# Side-chain replacements in an antibody Fv against a Francisella ABM domain-containing protein

The starting design is an antibody Fv whose heavy chain (HC) and light chain (LC) loops lie across strands and neighboring loops of its target, an ABM domain-containing protein from Francisella. All complexes described here are models, and the binding outcomes are predicted from them rather than measured.

Target sequence: MSEKIIVFVRLDSKNGRNSELYELAKKLIEPINSELGCIHYELGCNKDGTVFEVITFTDENSHKVHMDSKHVQNFLAEIKDLDVEIEIEKFKACT

Starting design: VH: QVQLQESGPGLVQPSQSLSITCTVSGFSLSYAGVHWVRQSPGKGLEWLGVIWPFGQTRYNAAFISRLSISKDNSKSQVFFKMNSLQTNDTAIYFCVRLSRLRGPYSYWGQGTLVTVSA VL: DVLMTQTPLSLPVSLGDQASISCRSSQTLANEHGVTNLEWYLQKPGQSPKLLIYKVSNLESGVPDRFSGSGSGTDFTLKISRVEAADLGVYYCFQTQKHPYTFGGGTKLEIK

Predicted structure:
Amino acid sequence: MSEKIIVFVRLDSKNGRNSELYELAKKLIEPINSELGCIHYELGCNKDGTVFEVITFTDENSHKVHMDSKHVQNFLAEIKDLDVEIEIEKFKACT
Amino acid sequence: QVQLQESGPGLVQPSQSLSITCTVSGFSLSYAGVHWVRQSPGKGLEWLGVIWPFGQTRYNAAFISRLSISKDNSKSQVFFKMNSLQTNDTAIYFCVRLSRLRGPYSYWGQGTLVTVSA
Amino acid sequence: DVLMTQTPLSLPVSLGDQASISCRSSQTLANEHGVTNLEWYLQKPGQSPKLLIYKVSNLESGVPDRFSGSGSGTDFTLKISRVEAADLGVYYCFQTQKHPYTFGGGTKLEIK
């Protein structure tokens, strides 16, 4: 039985375009929530404008499928001009 | 524990290329960026560039014409290449992890000295 | 590029003195939400720089509370309330607000 995993992502536009970054990330809400292996997806931002995502996957393979998905690949292409700093942490859920 | 370690050539002749390998442990290159910084005598510290988890790079504009950063996530290695070295490129070169999610917020390699001399 | 100017370049002290190091940026370092990514590092001879302070005033884990950071806009200060031998070395300010990231020129804290 594969363990659930929780992924936390920090995104920060280093050319000051976090509002645009957030709007592009909003396009991911429906496709990510439609992934069979996605249990939960939250998109938010801090007062400093930094964009955060929290995603729970059913297993490691579901995370890999998410990373290879067309909607994620399209998002990464769309943010190329925004000079985005990306940092990711992954946790196994304690269940 | 997070560790970074640079391995470079030591001595390079002018007009040659510099290649340095940063080997990391205690974290995944798929989840964190790796920055490059150098320290030259009398000039202090200079940020050179970064490679992000998905392979995107950003370079200091002063170096962009001759700098290339790449990586192999499966080997936990980041590759730094700089072309057309001159004597003023003599420096200690560091690979650095700058964390912004949680502390510790900065991890530095020991650095590798590169001397550019005819 | 954001130019970071540190003063003084050398700061001779006696142990137990208060020390103050200034860092000035050529541009305002606050983002549109008022957050400033300004850091202070200490480098001892033969060692890599070690982070002391991030986001102007927050101490890194394990850094003694005799260190403090302050400032806003373009003017930033590191203070040491009572200098100890372990505090000697070169101090750098570093901004990670705007690419390219840039360091100050350094301030050497040394014994009189």
């Amino acid at each position: 039985m594969s363990e659930k995993i929780i992924v936390f992502v920090r995104l920060d536009s280093k050319n000051g375009r976090n509002s645009e970054l957030y709007e592009l990330a909003k396009k991911l809400i429906e496709p990510i929530n439609s992934e069979l292996g996605c249990i939960h997806y939250e998109l938010g931002c801090n007062k400093d404008g930094t964009v955060f995502e929290v995603i729970t996957f059913t297993d490691e393979n579901s995370h890999k499928v998410h990373m290879d998905s067309k909607h994620v690949q399209n998002f990464l292409a769309e943010i190329k001009d925004l000079d985005v700093e990306i940092e990711i942490e992954k946790f196994k859920a304690c269940t | 524990q997070v560790q970074l370690q640079e391995s470079g050539p030591g001595l390079v002749q002018p007009s040659q290329s510099l290649s340095i390998t940063c080997t990391v442990s205690g974290f995944s290159l798929s989840y964190a960026g790796v920055h490059w910084v150098r320290q030259s005598p009398g000039k202090g510290l200079e940020w050179l560039g970064v490679i992000w988890p998905f392979g995107q790079t950003r370079y200091n504009a002063a170096f962009i014409s001759r700098l290339s950063i790449s990586k192999d996530n499966s080997k936990s290695q980041v590759f730094f290449k700089m072309n057309s070295l001159q004597t003023n490129d003599t420096a200690i070169y560091f690979c650095v992890r700058l964390s912004r999610l949680r502390g510790p917020y900065s991890y530095w390699g020991q650095g590798t000295l590169v001397t550019v001399s005819a | 590029d954001v130019l970071m100017t540190q003063t003084p370049l050398s700061l001779p002290v006696s142990l137990g003195d208060q020390a103050s190091i200034s860092c000035r940026s050529s541009q305002t370092l606050a983002n549109e939400h008022g957050v400033t990514n300004l850091e202070w590092y200490l480098q001892k001879p033969g060692q890599s720089p070690k982070l002391l302070i991030y986001k102007v005033s927050n101490l890194e884990s394990g850094v003694p509370d005799r260190f403090s950071g302050s400032g806003s806009g373009t003017d930033f200060t590191l203070k040491i309330s009572r200098v100890e031998a372990a505090d000697l070395g070169v101090y750098y300010c570093f901004q990670t607000q705007k690419h390219p990231y840039t360091f100050g020129g350094g301030t050497k804290l040394e014994i009189k």

Numbering is sequential along each chain, and residues without an HC or LC label belong to the target. HC Tyr31 pairs backbone to backbone with Ile88, and HC Phe54 rests against Met67, Leu76, Ile86 and Ile88. The third HC loop engages Arg10, Glu87 and Glu89, while the LC reaches the loops around Lys14 and Asp48.

## HC Arg97→Pro + HC Ser99→Asp + LC Asn31→Asp + LC Thr96→Ile

This mutant is expected to be a much weaker binder than the starting design, and it cannot be docked reliably. HC Arg97 and HC Ser99 originally bond to Glu87, LC Asn31 to the Asp48 backbone, and LC Thr96, through its backbone, to Lys14. Removing a positive charge and adding aspartates beside acidic target residues plausibly causes repulsion.

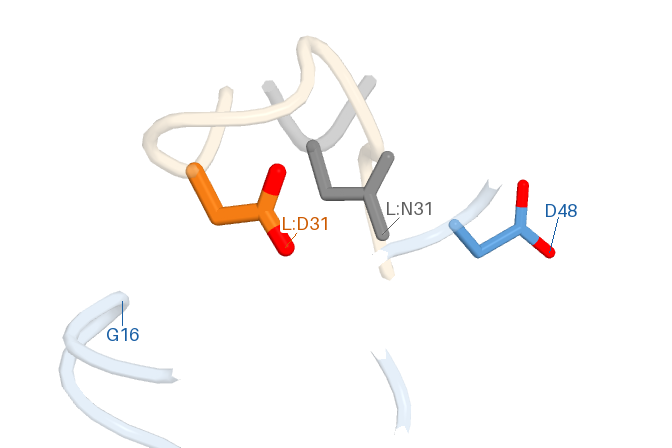
LC Asn31→Asp near Gly16 and Asp48, with the old side chain gray, the new one orange and target residues blue. Here and below, any dashes link polar atoms that lie close in one sampled model; only those that persist from model to model count as bonds in the text.

## HC Tyr31→Glu + HC Arg58→Asn + HC Leu101→Phe + HC Arg102→Trp

The predicted effect is negative. HC Glu31 keeps Ile88 but lets go of Lys90, and HC Asn58 reduces a salt bridge with Asp83 to a hydrogen bond. HC Phe101 stays against Arg10, exchanging Phe8 and Glu87 for Phe52, while HC Trp102 leaves Glu89 for Phe8. HC Arg97 also loses its bridge to Glu87, so the aromatic contacts apparently fail to repay the lost charge pairs.

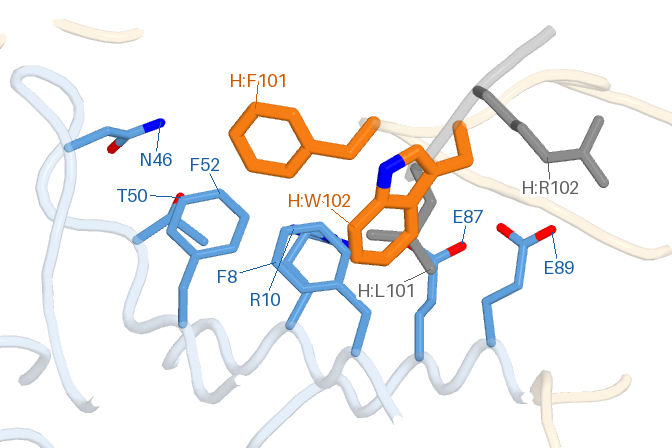
HC Leu101→Phe + HC Arg102→Trp with Phe8, Arg10, Phe52, Glu87 and Glu89.

## HC Tyr31→Asn

Asparagine here leaves predicted binding about the same. It gives up the tyrosine's packing and hydrogen bond with Lys90 but still touches Ile88 and pairs with its backbone, suggesting that Lys90 is a dispensable partner.

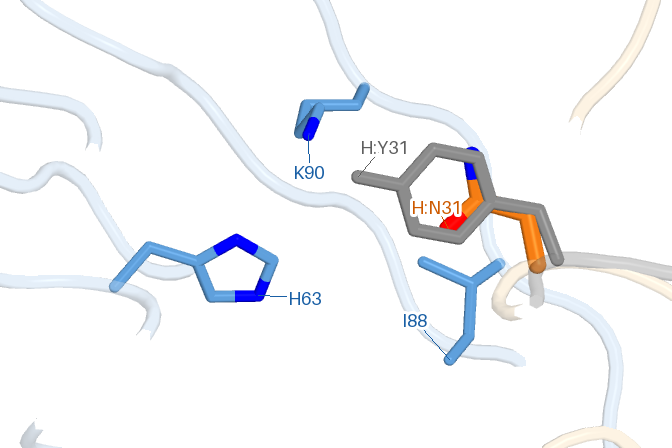
HC Tyr31→Asn with His63, Ile88 and Lys90.

## HC Leu101→Arg

With this replacement alone, the design is far less likely to bind, by the model, and no dependable complex emerges. The leucine nestles among Phe8, Arg10 and Glu87, hydrogen-bonding to Glu87 through its backbone. A long, positive side chain probably fits poorly in this partly nonpolar site next to Arg10.

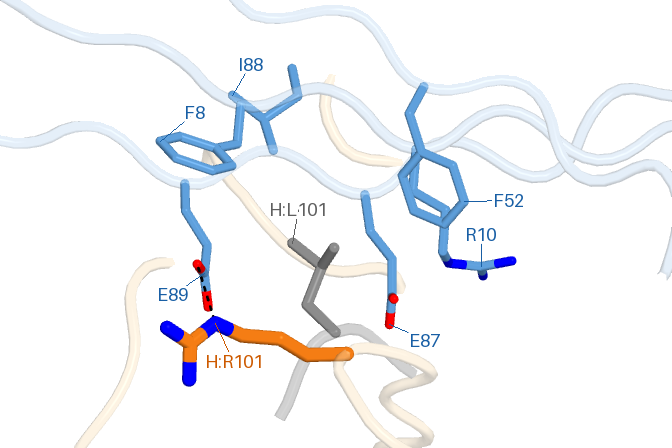
HC Leu101→Arg with Phe8, Arg10, Phe52 and Glu87.

## HC Gln56→Glu + HC Arg58→Ala + HC Leu101→Tyr + LC His33→Gln

These replacements are predicted to impair binding severely, leaving the placement of the Fv uncertain. HC Gln56 only grazes Leu76 and Lys80 beforehand, but HC Arg58 pairs with Asp83, HC Leu101 fills the site by Phe8, and LC His33 covers Lys47 through Gly49. With so much disturbed, no single cause can be identified.

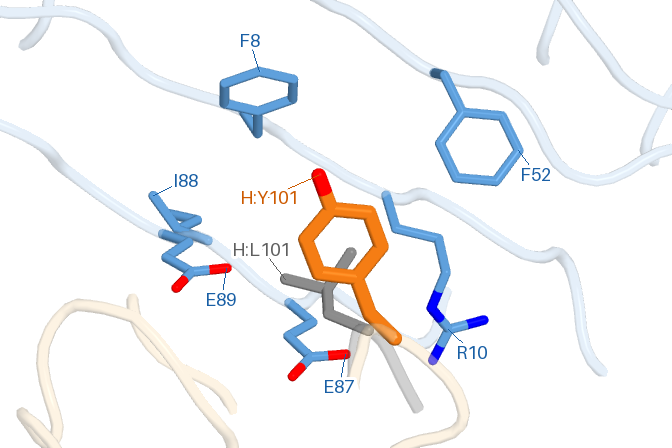
HC Leu101→Tyr with Phe8, Arg10, Phe52 and Glu87.

## HC Arg58→Lys + HC Arg97→Asn

The predicted effect is neutral. HC Lys58 touches Asp83 without the former salt bridge, and HC Asn97 loses Glu87. Elsewhere, HC Tyr31 gains His63 and HC Leu101 slips off Phe8. Neither bridge seems essential in this setting.

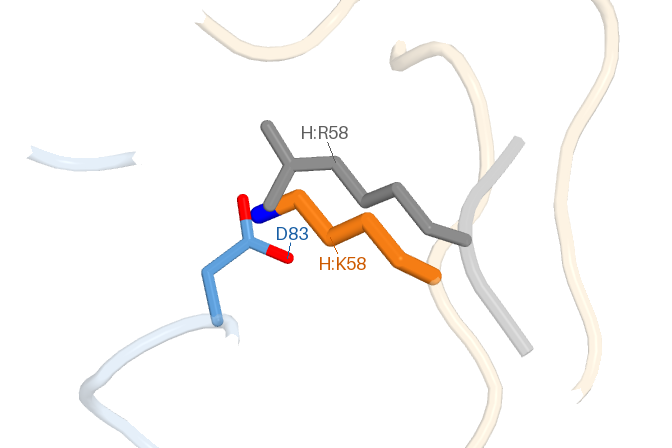
HC Arg58→Lys beside Asp83.

## HC Gly55→Asp

This mutant is expected to be a stronger binder and becomes the best design so far. Neither glycine nor aspartate contacts the target steadily, and the bridge between HC Arg97 and Glu87 disappears, so the contacts do not explain the gain. An effect on the shape of the loop bearing HC Phe54 is possible. Later mutants keep HC Asp55.

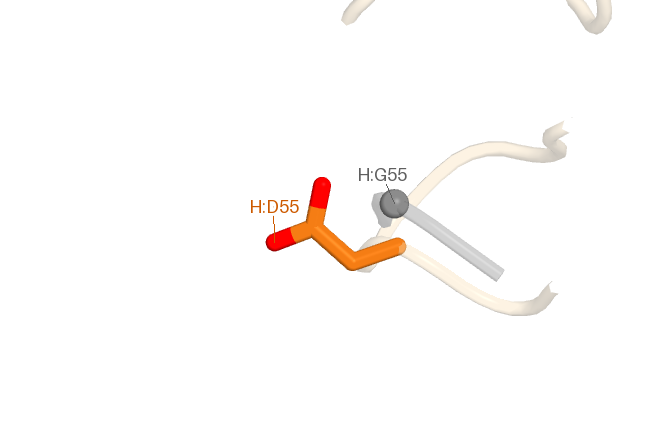
HC Gly55→Asp, with no target residue close enough to be drawn.

## HC Arg102→Asn + LC His99→Met

Against the new best design, predicted binding is essentially unchanged. HC Asn102 trades a salt bridge with Glu89 for a hydrogen bond, while LC Met99 settles against Lys14, which the histidine merely brushes. HC Tyr31 picks up Met67 and HC Arg97 regains Glu87. Gains and losses may cancel.

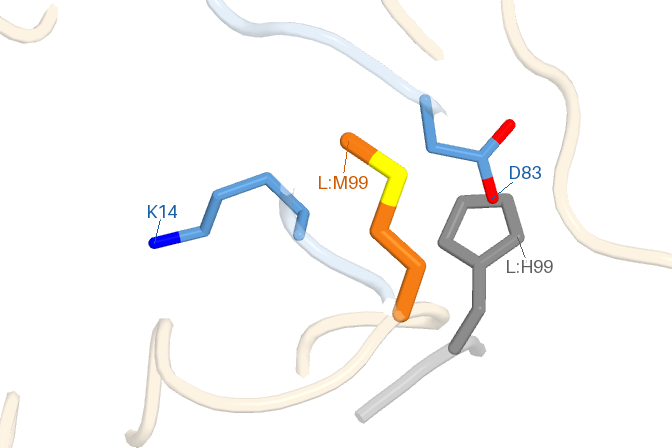
LC His99→Met with Lys14 and Asp83.

## HC Phe54→Ile + LC Gln97→Trp

The pair is predicted to impair binding. HC Ile54 keeps Leu76 and touches Ile86 but loses Met67 and Ile88, whereas LC Trp97 adds only a faint contact with Gly16 to one with Lys14. The likelier cause, though not isolated, is that isoleucine cannot span the hydrophobic patch as the ring does.

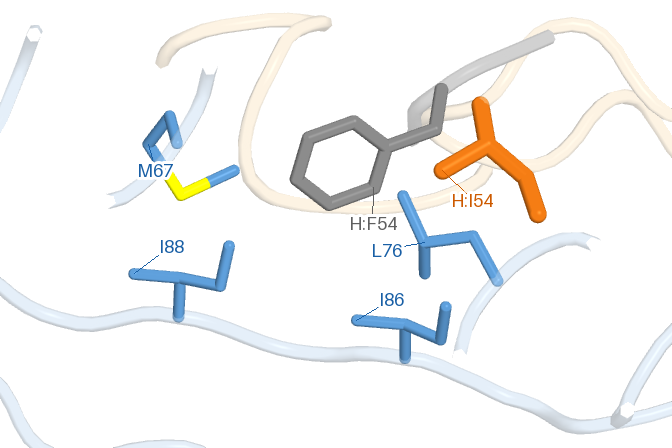
HC Phe54→Ile with Met67, Leu76, Ile86 and Ile88.

## HC Tyr31→Asn, alongside HC Asp55

In this background, too, the replacement makes little predicted difference. Lys90 is released, the backbone pairing with Ile88 holds, and HC Arg97 recovers its bridge to Glu87. The tyrosine stays in the best design so far.

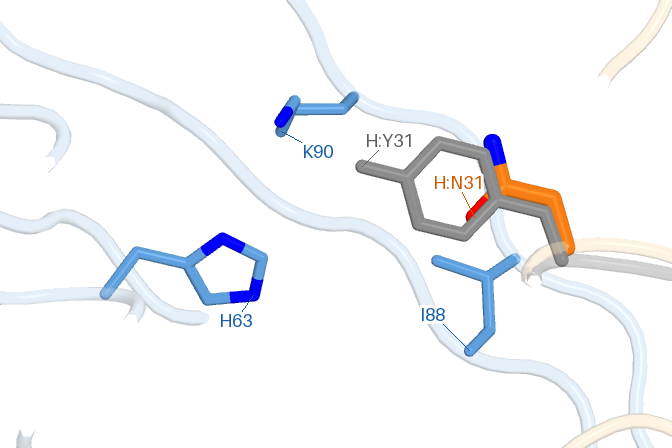
HC Tyr31→Asn with His63, Ile88 and Lys90.

## HC Tyr31→Trp + HC Ser99→Asn + HC Leu101→Ala + LC Asn37→Met

By the model, this mutant is much less likely to bind, and it finds no credible binding position. The original HC residues hold Ile88, Lys90, Glu87, Phe8 and Glu89, while LC Asn37 only skims Lys14. Alanine probably underfills the leucine's site, although the larger residues at HC 31 and HC 99 may also interfere.

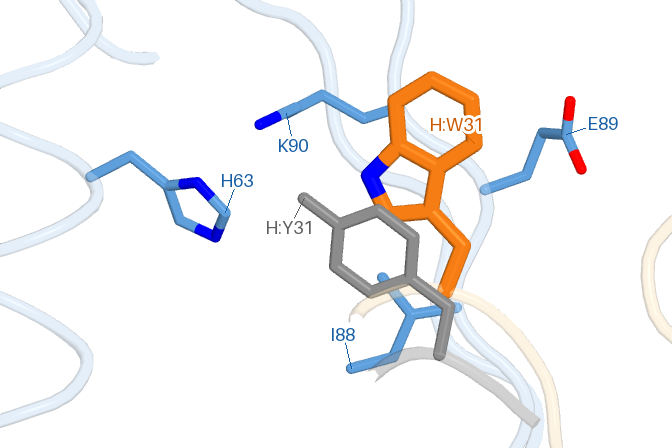
HC Tyr31→Trp with His63, Ile88, Glu89 and Lys90.

## LC His33→Phe

This mutant is expected to bind about as well as the best design so far. Phenylalanine covers Lys47, Asp48 and Gly49 just as histidine does, suggesting that a flat ring serves here without polar atoms.

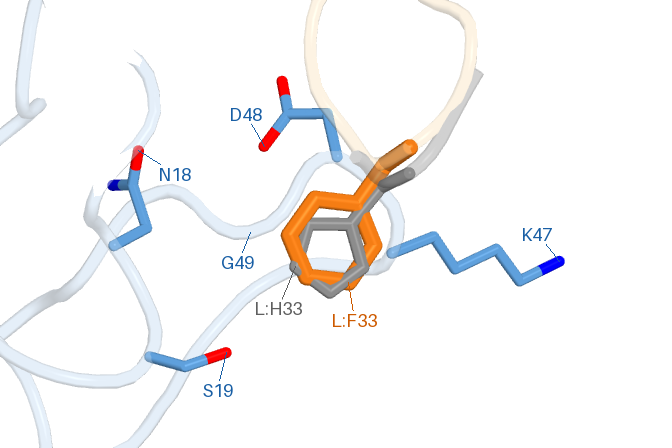
LC His33→Phe with Lys47, Asp48 and Gly49.

## HC Tyr31→Asn + LC His33→Phe + LC Val35→Ala + LC Asn37→Tyr

The predicted effect is positive, and all four replacements are carried forward. HC Asn31 again keeps Ile88 and drops Lys90, LC Phe33 retains Asp48 and Gly49 but not Lys47, and LC Ala35 still touches Asp48. LC Tyr37 extends a light contact with Lys14 to Asp12, Asp48 and Thr50. HC Trp52 gains Ile86, although LC Lys55 approaches the like-charged Lys47. Because the first two replacements are neutral alone, the gain probably comes from the other two or from the combination.

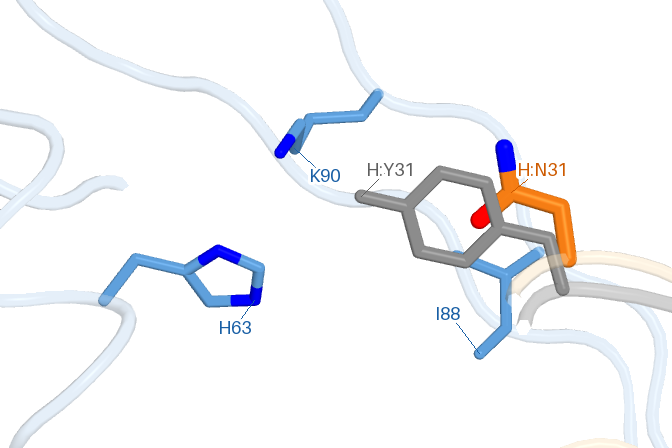
HC Tyr31→Asn with His63, Ile88 and Lys90.

## HC Asn31→Val + HC Ala32→Pro + HC Phe54→Ser + HC Leu101→Phe

Compared with that design, this one is expected to be a weaker binder. HC Val31 keeps Ile88 and adds Glu89, HC Pro32 shifts a marginal contact from Ile86 to Glu87, and HC Phe101 broadens the leucine's contacts to Val9, Phe52 and Ile88. HC Ser54, however, retains only Leu76 of the hydrophobic patch, a loss that plausibly outweighs the additions.

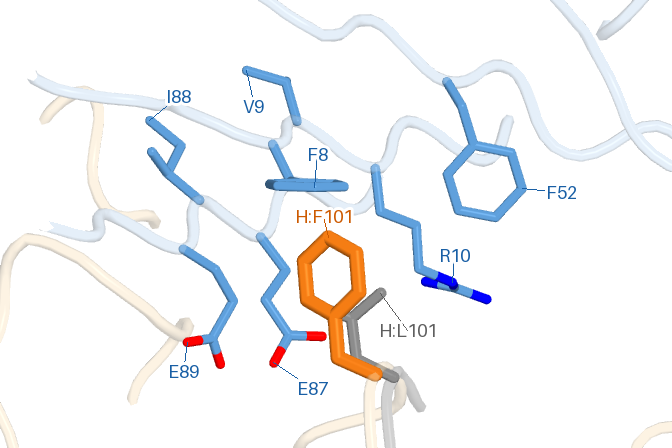
HC Leu101→Phe with Phe8, Val9, Arg10, Phe52 and Glu87.

## HC Ser30→Pro + HC Arg97→Ser + LC Gln97→Gly + LC His99→Arg

The result is less likely to bind, by the model. HC Pro30 and LC Gly97 remain peripheral, near Ile88 and Lys14 respectively, and HC Ser97 loses the bridge to Glu87. LC Arg99 gains a bridge to Asp83 but forfeits the backbone pairing with Lys14. LC Tyr101 also leaves Lys14, and HC Trp52 leaves Ile86. A looser hold on Lys14 may contribute.

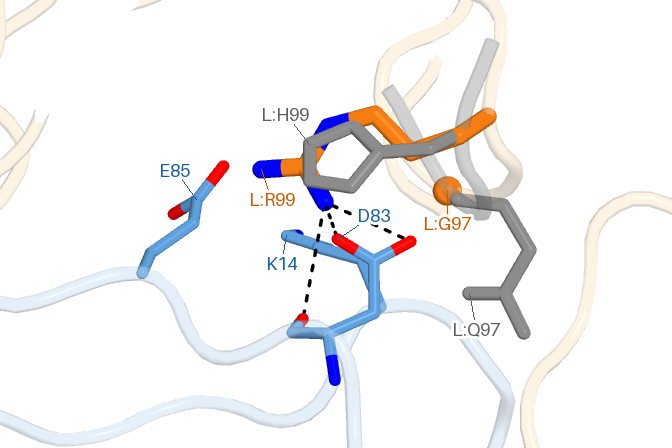
LC Gln97→Gly + LC His99→Arg with Lys14, Asp83 and Glu85.

## HC Arg58→Lys + LC His99→Met

Together these are predicted to improve binding, and both are kept. HC Lys58 preserves the salt bridge with Asp83, and LC Met99 preserves the backbone pairing with Lys14 and the contacts with Lys14 and Asp83. HC Trp52 moves from Ile86 to Val84, and HC Arg100 nears the like-charged Arg10. These small shifts do not clearly explain the gain, and neither replacement is tested alone.

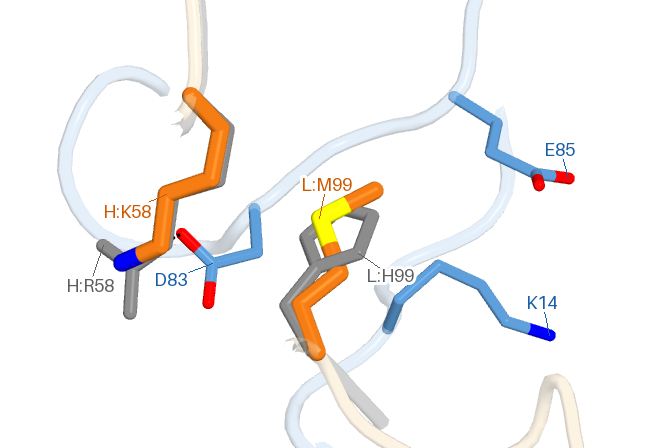
HC Arg58→Lys + LC His99→Met with Lys14, Asp83 and Glu85.

## HC Asn31→Asp + HC Arg97→Gly + LC Phe33→Leu + LC Tyr101→Phe

The predicted effect is strongly negative. HC Asp31 gains a salt bridge with Lys90, and LC Tyr37 a hydrogen bond with Arg10. However, HC Gly97 loses Glu87, LC Leu33 makes only glancing contact with the Asp48 loop, and LC Phe101 lacks the hydroxyl that bonds to Glu85. These losses presumably dominate.

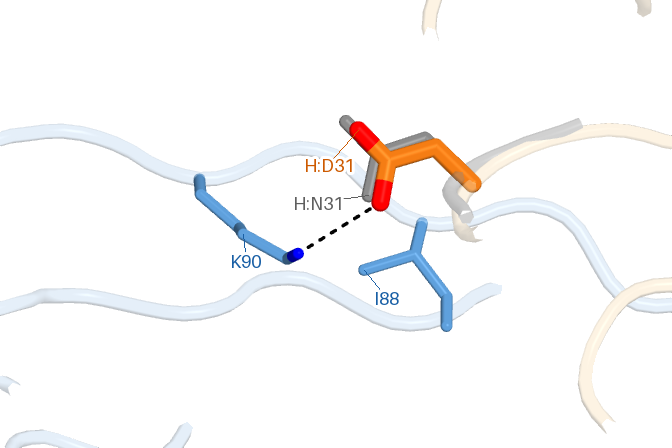
HC Asn31→Asp with Ile88 and Lys90.

## The final design and what the target favors

The best design overall carries HC Tyr31→Asn + HC Gly55→Asp + HC Arg58→Lys + LC His33→Phe + LC Val35→Ala + LC Asn37→Tyr + LC His99→Met. It is expected to be a much stronger binder than the starting design, and its interface is modeled with confidence.

Final design: VH: QVQLQESGPGLVQPSQSLSITCTVSGFSLSNAGVHWVRQSPGKGLEWLGVIWPFDQTKYNAAFISRLSISKDNSKSQVFFKMNSLQTNDTAIYFCVRLSRLRGPYSYWGQGTLVTVSA VL: DVLMTQTPLSLPVSLGDQASISCRSSQTLANEFGATYLEWYLQKPGQSPKLLIYKVSNLESGVPDRFSGSGSGTDFTLKISRVEAADLGVYYCFQTQKMPYTFGGGTKLEIK

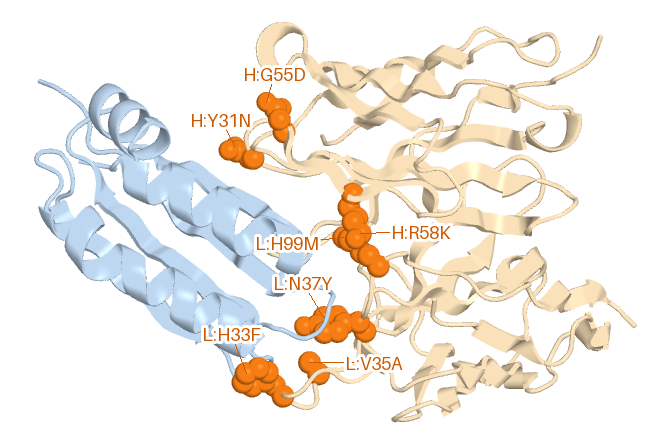
The whole final complex, with the target pale blue, the binder pale orange and the side chains that differ from the start as orange spheres.

The predictions favor leucine at HC 101, between Phe8, Arg10 and Glu87, and a large hydrophobic ring at HC 54, over Met67, Leu76, Ile86 and Ile88. Every mutant altering either position fares worse, though only HC Leu101→Arg is isolated. HC 31 pairs with Ile88 through its backbone and accepts tyrosine or asparagine. Aspartate is favored over glycine at HC 55, for reasons that remain unclear.

Asp83, Glu85, Glu87 and Glu89 form an acidic stretch that suits positive residues at HC 58, HC 97 and HC 102 and hydroxyls at HC 99 and LC 101, although individual salt bridges can be spared. In the LC, the predictions favor a ring at position 33 over Asp48 and Gly49, alanine at 35 together with tyrosine at 37, and methionine at 99 against Lys14, alongside HC Lys58. They argue against arginine at HC 101, smaller side chains at HC 54, new acids facing Glu87 or Asp48, and giving up several polar contacts at once.